# Mutational analysis of a minibinder against an AMP-binding enzyme C-terminal domain-containing protein

The target was an AMP-binding enzyme C-terminal domain-containing protein.

Target sequence: MGRGKDMIISGGLNVYPKEVEDVMDNMEIVKESAVVAAPHPDFGEAVVAVVVKSRSAEKMDDEEFKKKIVAECKKELANYKIPKKVFVLKELPRNAMGKVQKKQLRDEYKNLFAEK

Starting minibinder sequence: MSRKEILRKMARVATRAIKILRELGMDEEFVEEVMGALHIATGENYTEEELERVKEKSKEFIEVLREYGEKYGDENLKRYYEEYKKLYEELLQ

Predicted complex (target, then binder):
Amino acid sequence: MGRGKDMIISGGLNVYPKEVEDVMDNMEIVKESAVVAAPHPDFGEAVVAVVVKSRSAEKMDDEEFKKKIVAECKKELANYKIPKKVFVLKELPRNAMGKVQKKQLRDEYKNLFAEK
Amino acid sequence: MSRKEILRKMARVATRAIKILRELGMDEEFVEEVMGALHIATGENYTEEELERVKEKSKEFIEVLREYGEKYGDENLKRYYEEYKKLYEELLQ
């Protein structure tokens, strides 16, 4: 039994997406979340969060929403697990079976931290 | 070199060093604290307190790099010690 494909190694330290997702998913303002790795020149991989607002936060400014996400993560998680970038989407991408398409998200963000 | 670039380079060196240190049995809590501080200080927004935390943890980390490089005769850790110490000194300026 090897490490799951979903595990993130950031700065040489293991980050499990579910732990981060659970923190965000427990927030009243969050409908659902997905956490993926993106390549990072300094850390190897970085934690990236994709979050969908709940109905109670539907009209909240995106930047204020992101600040609340980061603040909650800082409160509940060790600092190296805190998302380095948060994106707000209307919905998570899913396949015909209803599974979140994390590969699609990883592909979308593969150059997010690339050096120019 | 800007503060942002210094901090990013420190994070890069620390990442490489921590991989080796973990293989050598370094205390997980310590390496998590060092890397955690660097993760925060390389984000979009950090406070002066968070920057001071980097400086505090870096001082401790430098000594660990020196000790482990010598104890295990690890040439990469010795190189990372020199690189990180130089960056730390630049950060203090």

All structures and binding effects reported here were predicted by computation, and none was measured in the laboratory.

## 1. Mutant A11→Y

The starting design served as the first baseline. Its A11, in helix 1, lay against target F43 and was mutated to tyrosine. The substitution was predicted to reduce affinity sharply, and it was discarded. No reliable bound arrangement emerged, which suggested that a phenol ring could not fit where a methyl group had met the target's phenylalanine.

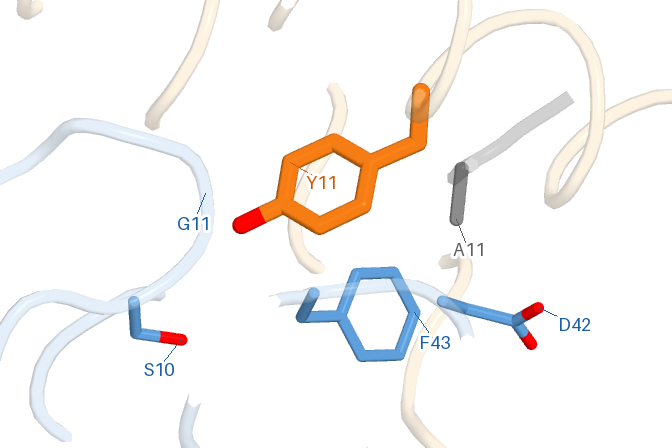
Close-up of binder A11→Y with target S10, G11, D42 and F43, showing the old side chain in gray, the new one in orange and target residues in blue. Here and below, any dashes link polar atoms that lie close in one sampled model; only those that persist from model to model count as bonds in the text.

## 2. Mutant R8→W

Binder R8, in helix 1, rested on target D42 and formed salt bridges with target D42 and E115. In the model, R8→W seemed to diminish affinity greatly, and the baseline stood. The mutant could not be placed on the target with confidence. Tryptophan removed a positive charge and added a rigid ring beside acidic loop residues, and this mutant alone could not separate the two effects.

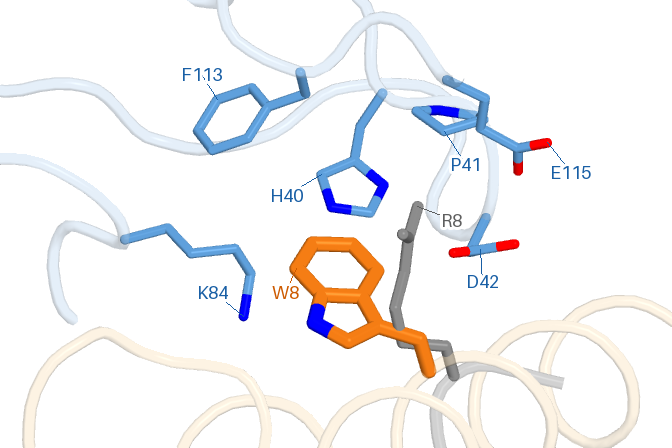
Binder R8→W with target H40, P41, D42, K84, F113 and E115.

## 3. Mutant T15→E

In binder helix 1, T15 contacted target G11 and F43 and hydrogen-bonded to the backbone of target D42. Notably, T15→E was expected to weaken the complex severely and was not retained. The binding geometry became uncertain. Glutamate probably disrupted the short hydroxyl-to-backbone bond while bringing a longer, negative side chain close to the target's aspartate.

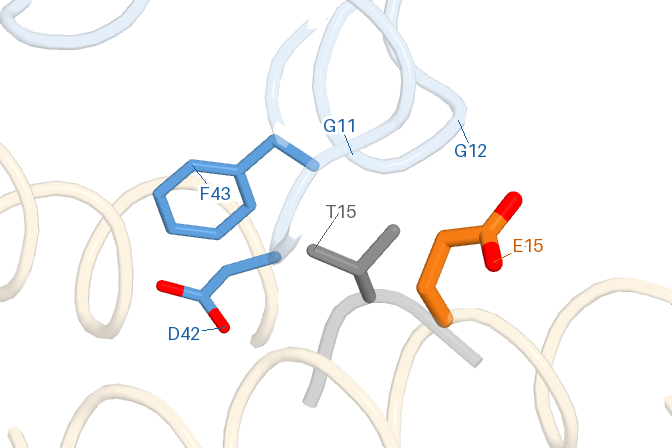
Binder T15→E with target G11, G12, D42 and F43.

## 4. Mutant T42→Y

Binder T42, in helix 2, touched target F43 and hydrogen-bonded to target K84. When placed in the baseline, T42→Y shifted predicted binding far in the unfavorable direction and was rejected. No dependable complex was obtained. Although tyrosine also carries a hydroxyl, its ring presumably held that group too far out and crowded the target's F43.

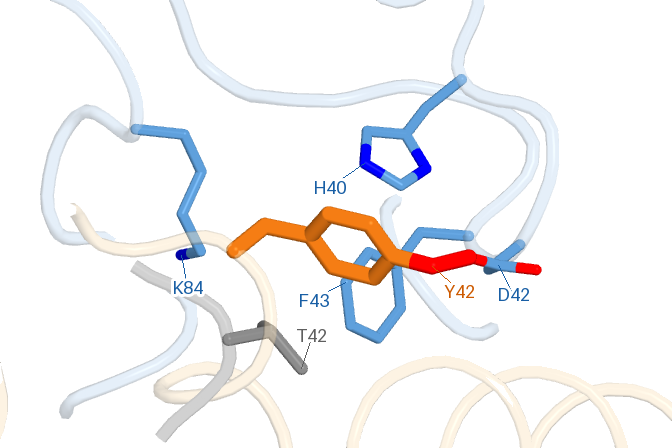
Binder T42→Y with target H40, D42, F43 and K84.

## 5. Mutant M26→A

M26, in the loop after binder helix 1, had no persistent contact with the target. The M26→A variant was predicted to show stronger binding than the baseline, which it replaced. Alanine made no lasting contact either, so the interface offered no explanation. A smaller side chain may have let the loop and its flanking helices settle differently.

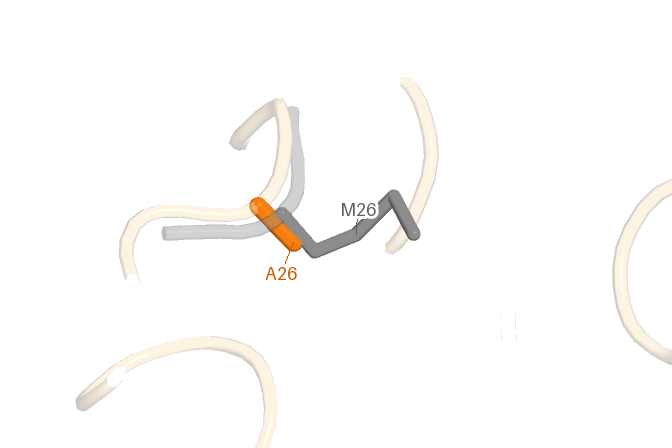
Binder M26→A, with no target residue near enough to be drawn.

## 6. Mutant R8→Y

In the M26→A baseline, helix 1 residue R8 still lay on target D42 and paired with target D42 and E115. Its substitution by tyrosine was computed to reduce affinity drastically and was dropped. As with tryptophan, no credible docking resulted. Adding a hydroxyl to a smaller ring was not enough, suggesting that this acidic site accommodated aromatic side chains poorly.

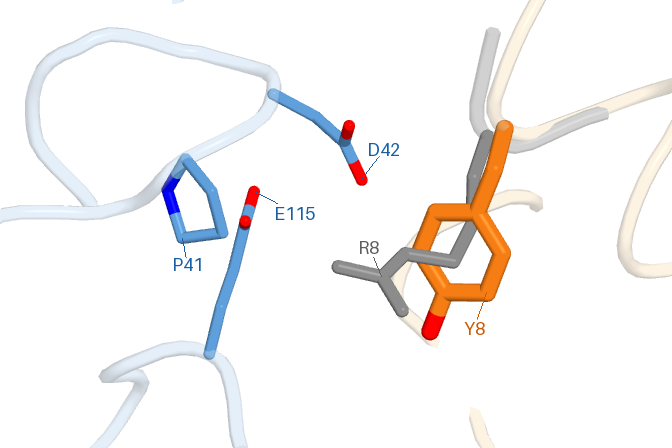
Binder R8→Y with target P41, D42 and E115.

## 7. Mutant G36→E

G36, in binder helix 2, only grazed target N79 and Y80. G36→E seemed to diminish predicted affinity greatly and was not kept.

The glutamate reached target N79, and binder H39 gained a hydrogen bond to target K84. However, binder K19 left target G12, and hydrogen bonds were lost from binder E32 to target Y80 and from binder T42 to target K84. These scattered losses suggested that the added side chain had displaced the binder from its close fit.

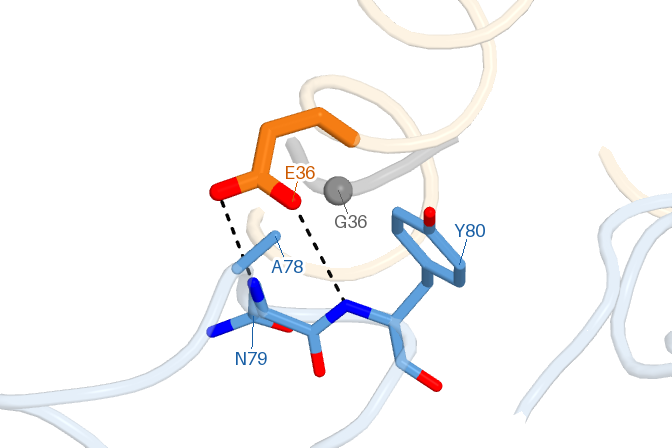
Binder G36→E with target A78, N79 and Y80.

## 8. Mutant V31→A

Binder V31, in helix 2, made only marginal contact with target L13. V31→A was expected to strengthen the complex, and it joined M26→A in the baseline. The alanine remained just as peripheral to the target's leucine, so contacts did not account for the gain. Replacing a β-branched residue with a good helix former may have steadied helix 2.

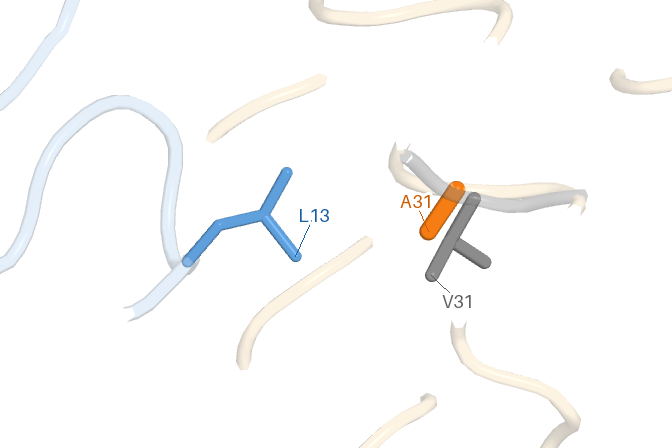
Binder V31→A with target L13.

## 9. Mutant M35→R

M35 extended from binder helix 2 onto target G11, L13 and F43. Introduced into the baseline, M35→R caused a large unfavorable shift in modelled binding and was set aside. The mutant had no well-defined position on the target. Methionine's flexible, nonpolar chain suited this hydrophobic patch, whereas arginine would probably have buried a charge without an acidic partner.

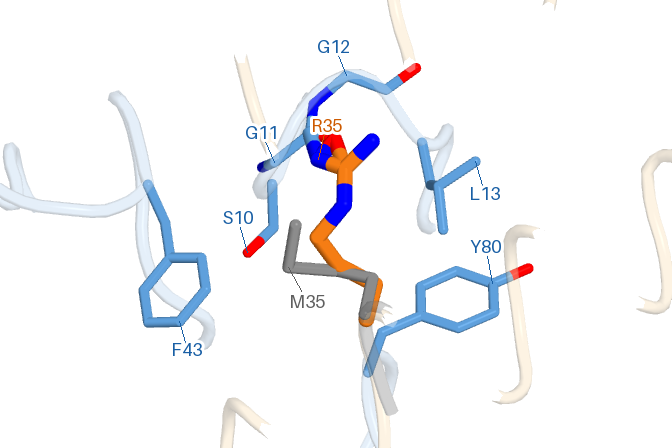
Binder M35→R with target S10, G11, G12, L13, F43 and Y80.

## 10. Mutant G36→T

Binder G36, at the fringe of target N79 and Y80, was next mutated to threonine. This variant was predicted to bind more weakly than the baseline, though by less than the glutamate mutant had, and glycine was retained.

Threonine contacted target N79. Binder H39 exchanged its backbone hydrogen bond to target K84 for another hydrogen bond to that residue, and binder T42 lost its bond to the same lysine. Both replacements thus gained contact with target N79 while disturbing neighboring bonds, implying that helix 2 had little room here for a side chain.

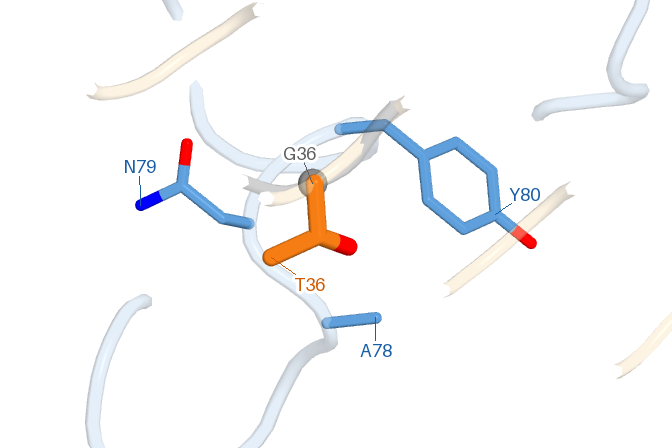
Binder G36→T with target A78, N79 and Y80.

## 11. Mutant E28→L

E28, in the binder loop preceding helix 2, did not engage the target consistently. The E28→L substitution was predicted to enhance affinity and was carried forward with M26→A and V31→A.

The leucine settled against target L13, and binder R22 gained contact with target I9. Meanwhile, binder K19 moved off target G12 and binder E32 off target L13. Covering the target's leucine with a nonpolar partner in place of a charged one probably outweighed those losses.

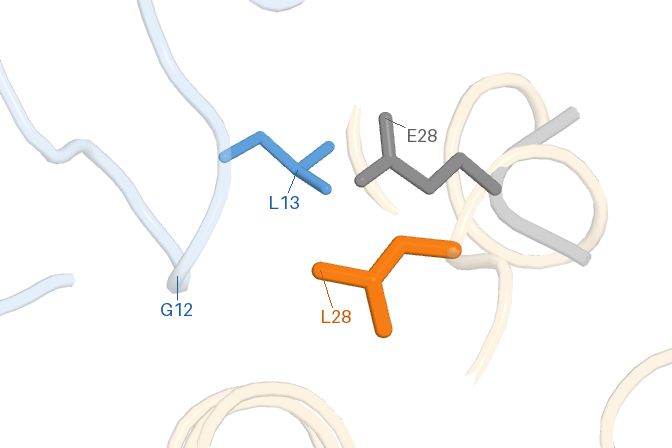
Binder E28→L with target G12 and L13.

## 12. Mutant R12→Y

Binder R12, in helix 1, lay against target D42 and formed a salt bridge with it. R12→Y seemed to leave computed affinity essentially intact, and the baseline was unchanged. Tyrosine preserved the contact with target D42 without the ion pair. That salt bridge therefore appeared dispensable, perhaps because binder R8 still supplied a nearby positive charge.

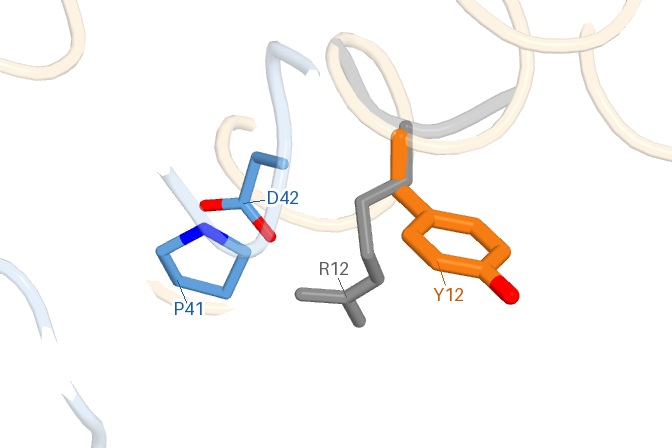
Binder R12→Y with target P41 and D42.

## 13. Mutant E44→D

Binder loop residue E44 had formed a salt bridge with target K85 in the starting design but had no stable contact in the current baseline. E44→D was expected to leave the complex about as strong as before and was not adopted. Aspartate also found no regular partner, so shortening an already unengaged acid probably mattered little.

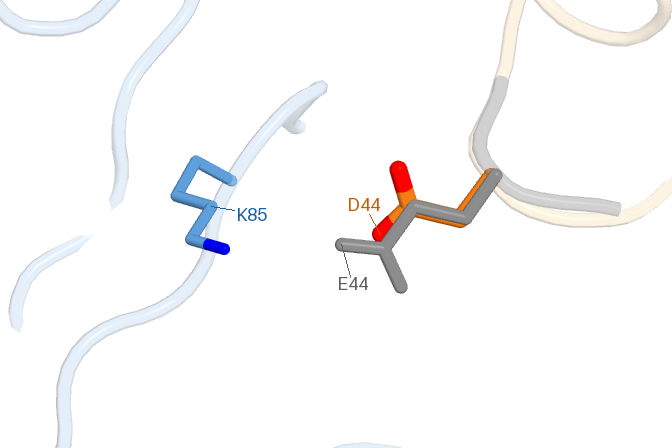
Binder E44→D with target K85.

## 14. Mutant A11→Y in the updated baseline

Binder A11 still faced target F43 from helix 1. When placed in the updated baseline, A11→Y again shifted predicted binding very unfavorably and was rejected.

This time a complex could be modelled, with the tyrosine against target F43. Binder R8 no longer rested on target D42, binder T15 lost its hydrogen bond to that residue's backbone, and binder M35 separated from target F43. The ring apparently acted as a wedge, consistent with the earlier result at this position.

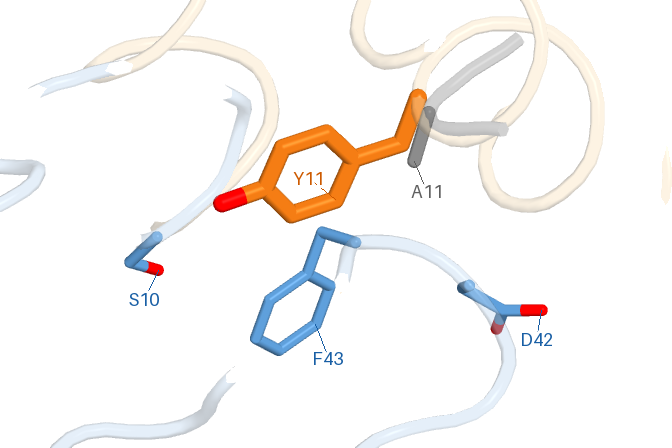
Binder A11→Y with target S10, D42 and F43.

## 15. Mutant R8→N

Binder R8, still resting on target D42 and bridging to target D42 and E115, was mutated to asparagine. The variant was predicted to bind on par with the baseline, which was kept.

Asparagine formed neither salt bridge and scarcely reached target D42. Charge loss alone was therefore an unlikely explanation for the tryptophan and tyrosine results. Aromatic bulk was the more plausible cause, although those mutants had been made in earlier baselines.

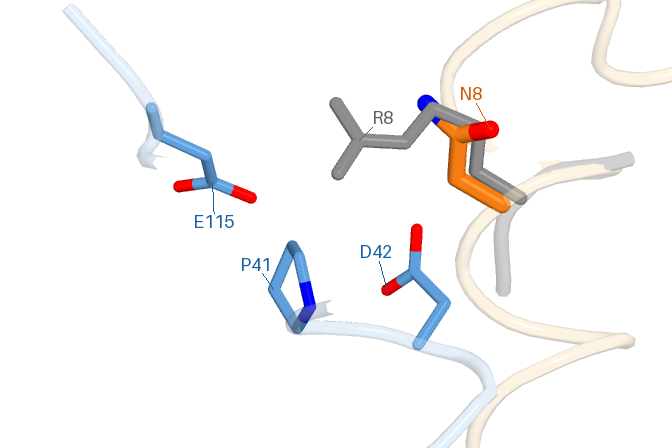
Binder R8→N with target P41, D42 and E115.

## 16. Mutant I40→R

I40, in binder helix 2, rested against target N79. The I40→R substitution was computed to be roughly neutral for affinity and was not carried forward. Arginine maintained that contact but brought its positive charge near target K74. Any repulsion seemed minor, possibly because both flexible side chains remained exposed to solvent.

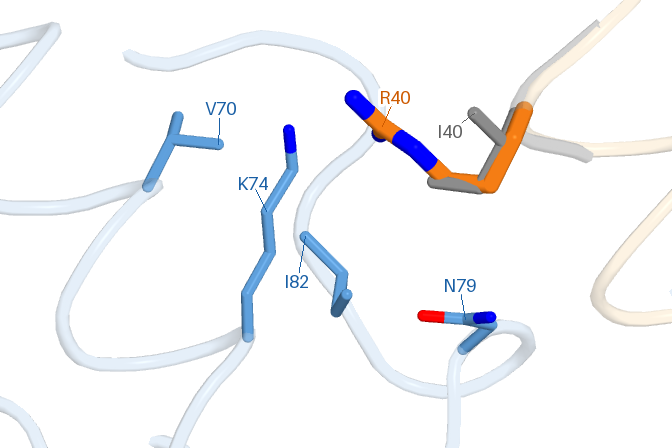
Binder I40→R with target V70, K74, N79 and I82.

## 17. Mutant I40→N

The same binder isoleucine, adjoining target N79, was mutated to asparagine. I40→N seemed to leave predicted affinity much as it was, and isoleucine remained. The new side chain also lay against target N79. Since nonpolar, charged and small polar residues performed alike, this contact appeared to depend little on side-chain chemistry.

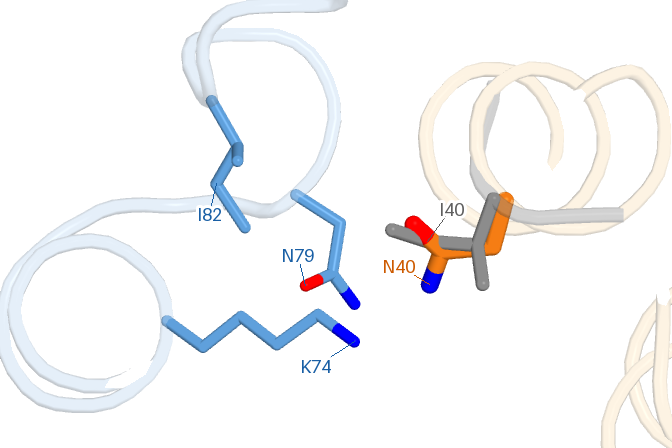
Binder I40→N with target K74, N79 and I82.

## The final design and the preferences of the target

The best design combined M26→A, E28→L and V31→A. It had a confidently modelled interface and was predicted to bind far better than the starting design.

Final sequence: MSRKEILRKMARVATRAIKILRELGADLEFAEEVMGALHIATGENYTEEELERVKEKSKEFIEVLREYGEKYGDENLKRYYEEYKKLYEELLQ

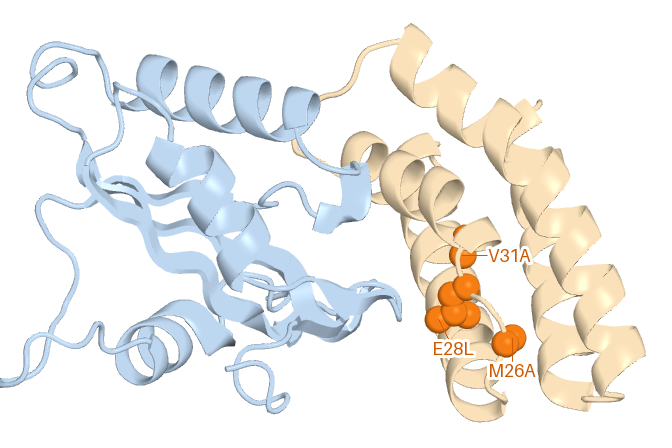
The whole final complex, with the target in pale blue, the binder in pale orange and side chains that differ from the start as orange spheres.

The modelled interface centered on target F43, the neighboring D42 and the G11–L13 turn. Here the predictions favored a small residue at binder position 11, a short hydrogen-bonding residue such as threonine at 15, and a flexible nonpolar chain at 35. They also favored threonine at binder position 42, bonded to target K84, and glycine at 36, beside target N79 and Y80. Improvement came from the periphery, through leucine at binder position 28 against target L13 and alanines at 26 and 31, whose benefits the contacts did not explain.

Other contacts were never tested by mutation. Binder H39 hydrogen-bonded to target S10 and K84 and lay against target F43 and Y80, while binder R22 touched target I9 and bonded to target N14 and the G12 backbone. Binder I18, E32 and L38 met target G12, Y80 and F43, respectively, and binder E50 paired with target K74.

Binder positions 12, 40 and 44 tolerated the replacements tried, and position 8 accepted asparagine, so the arginine salt bridges appeared individually expendable. The predictions argued against aromatic rings at binder positions 8, 11 and 42, glutamate at 15, arginine at 35 and added bulk at 36. Overall, they favored preserving the close fit around target F43 while extending nonpolar contact toward target L13.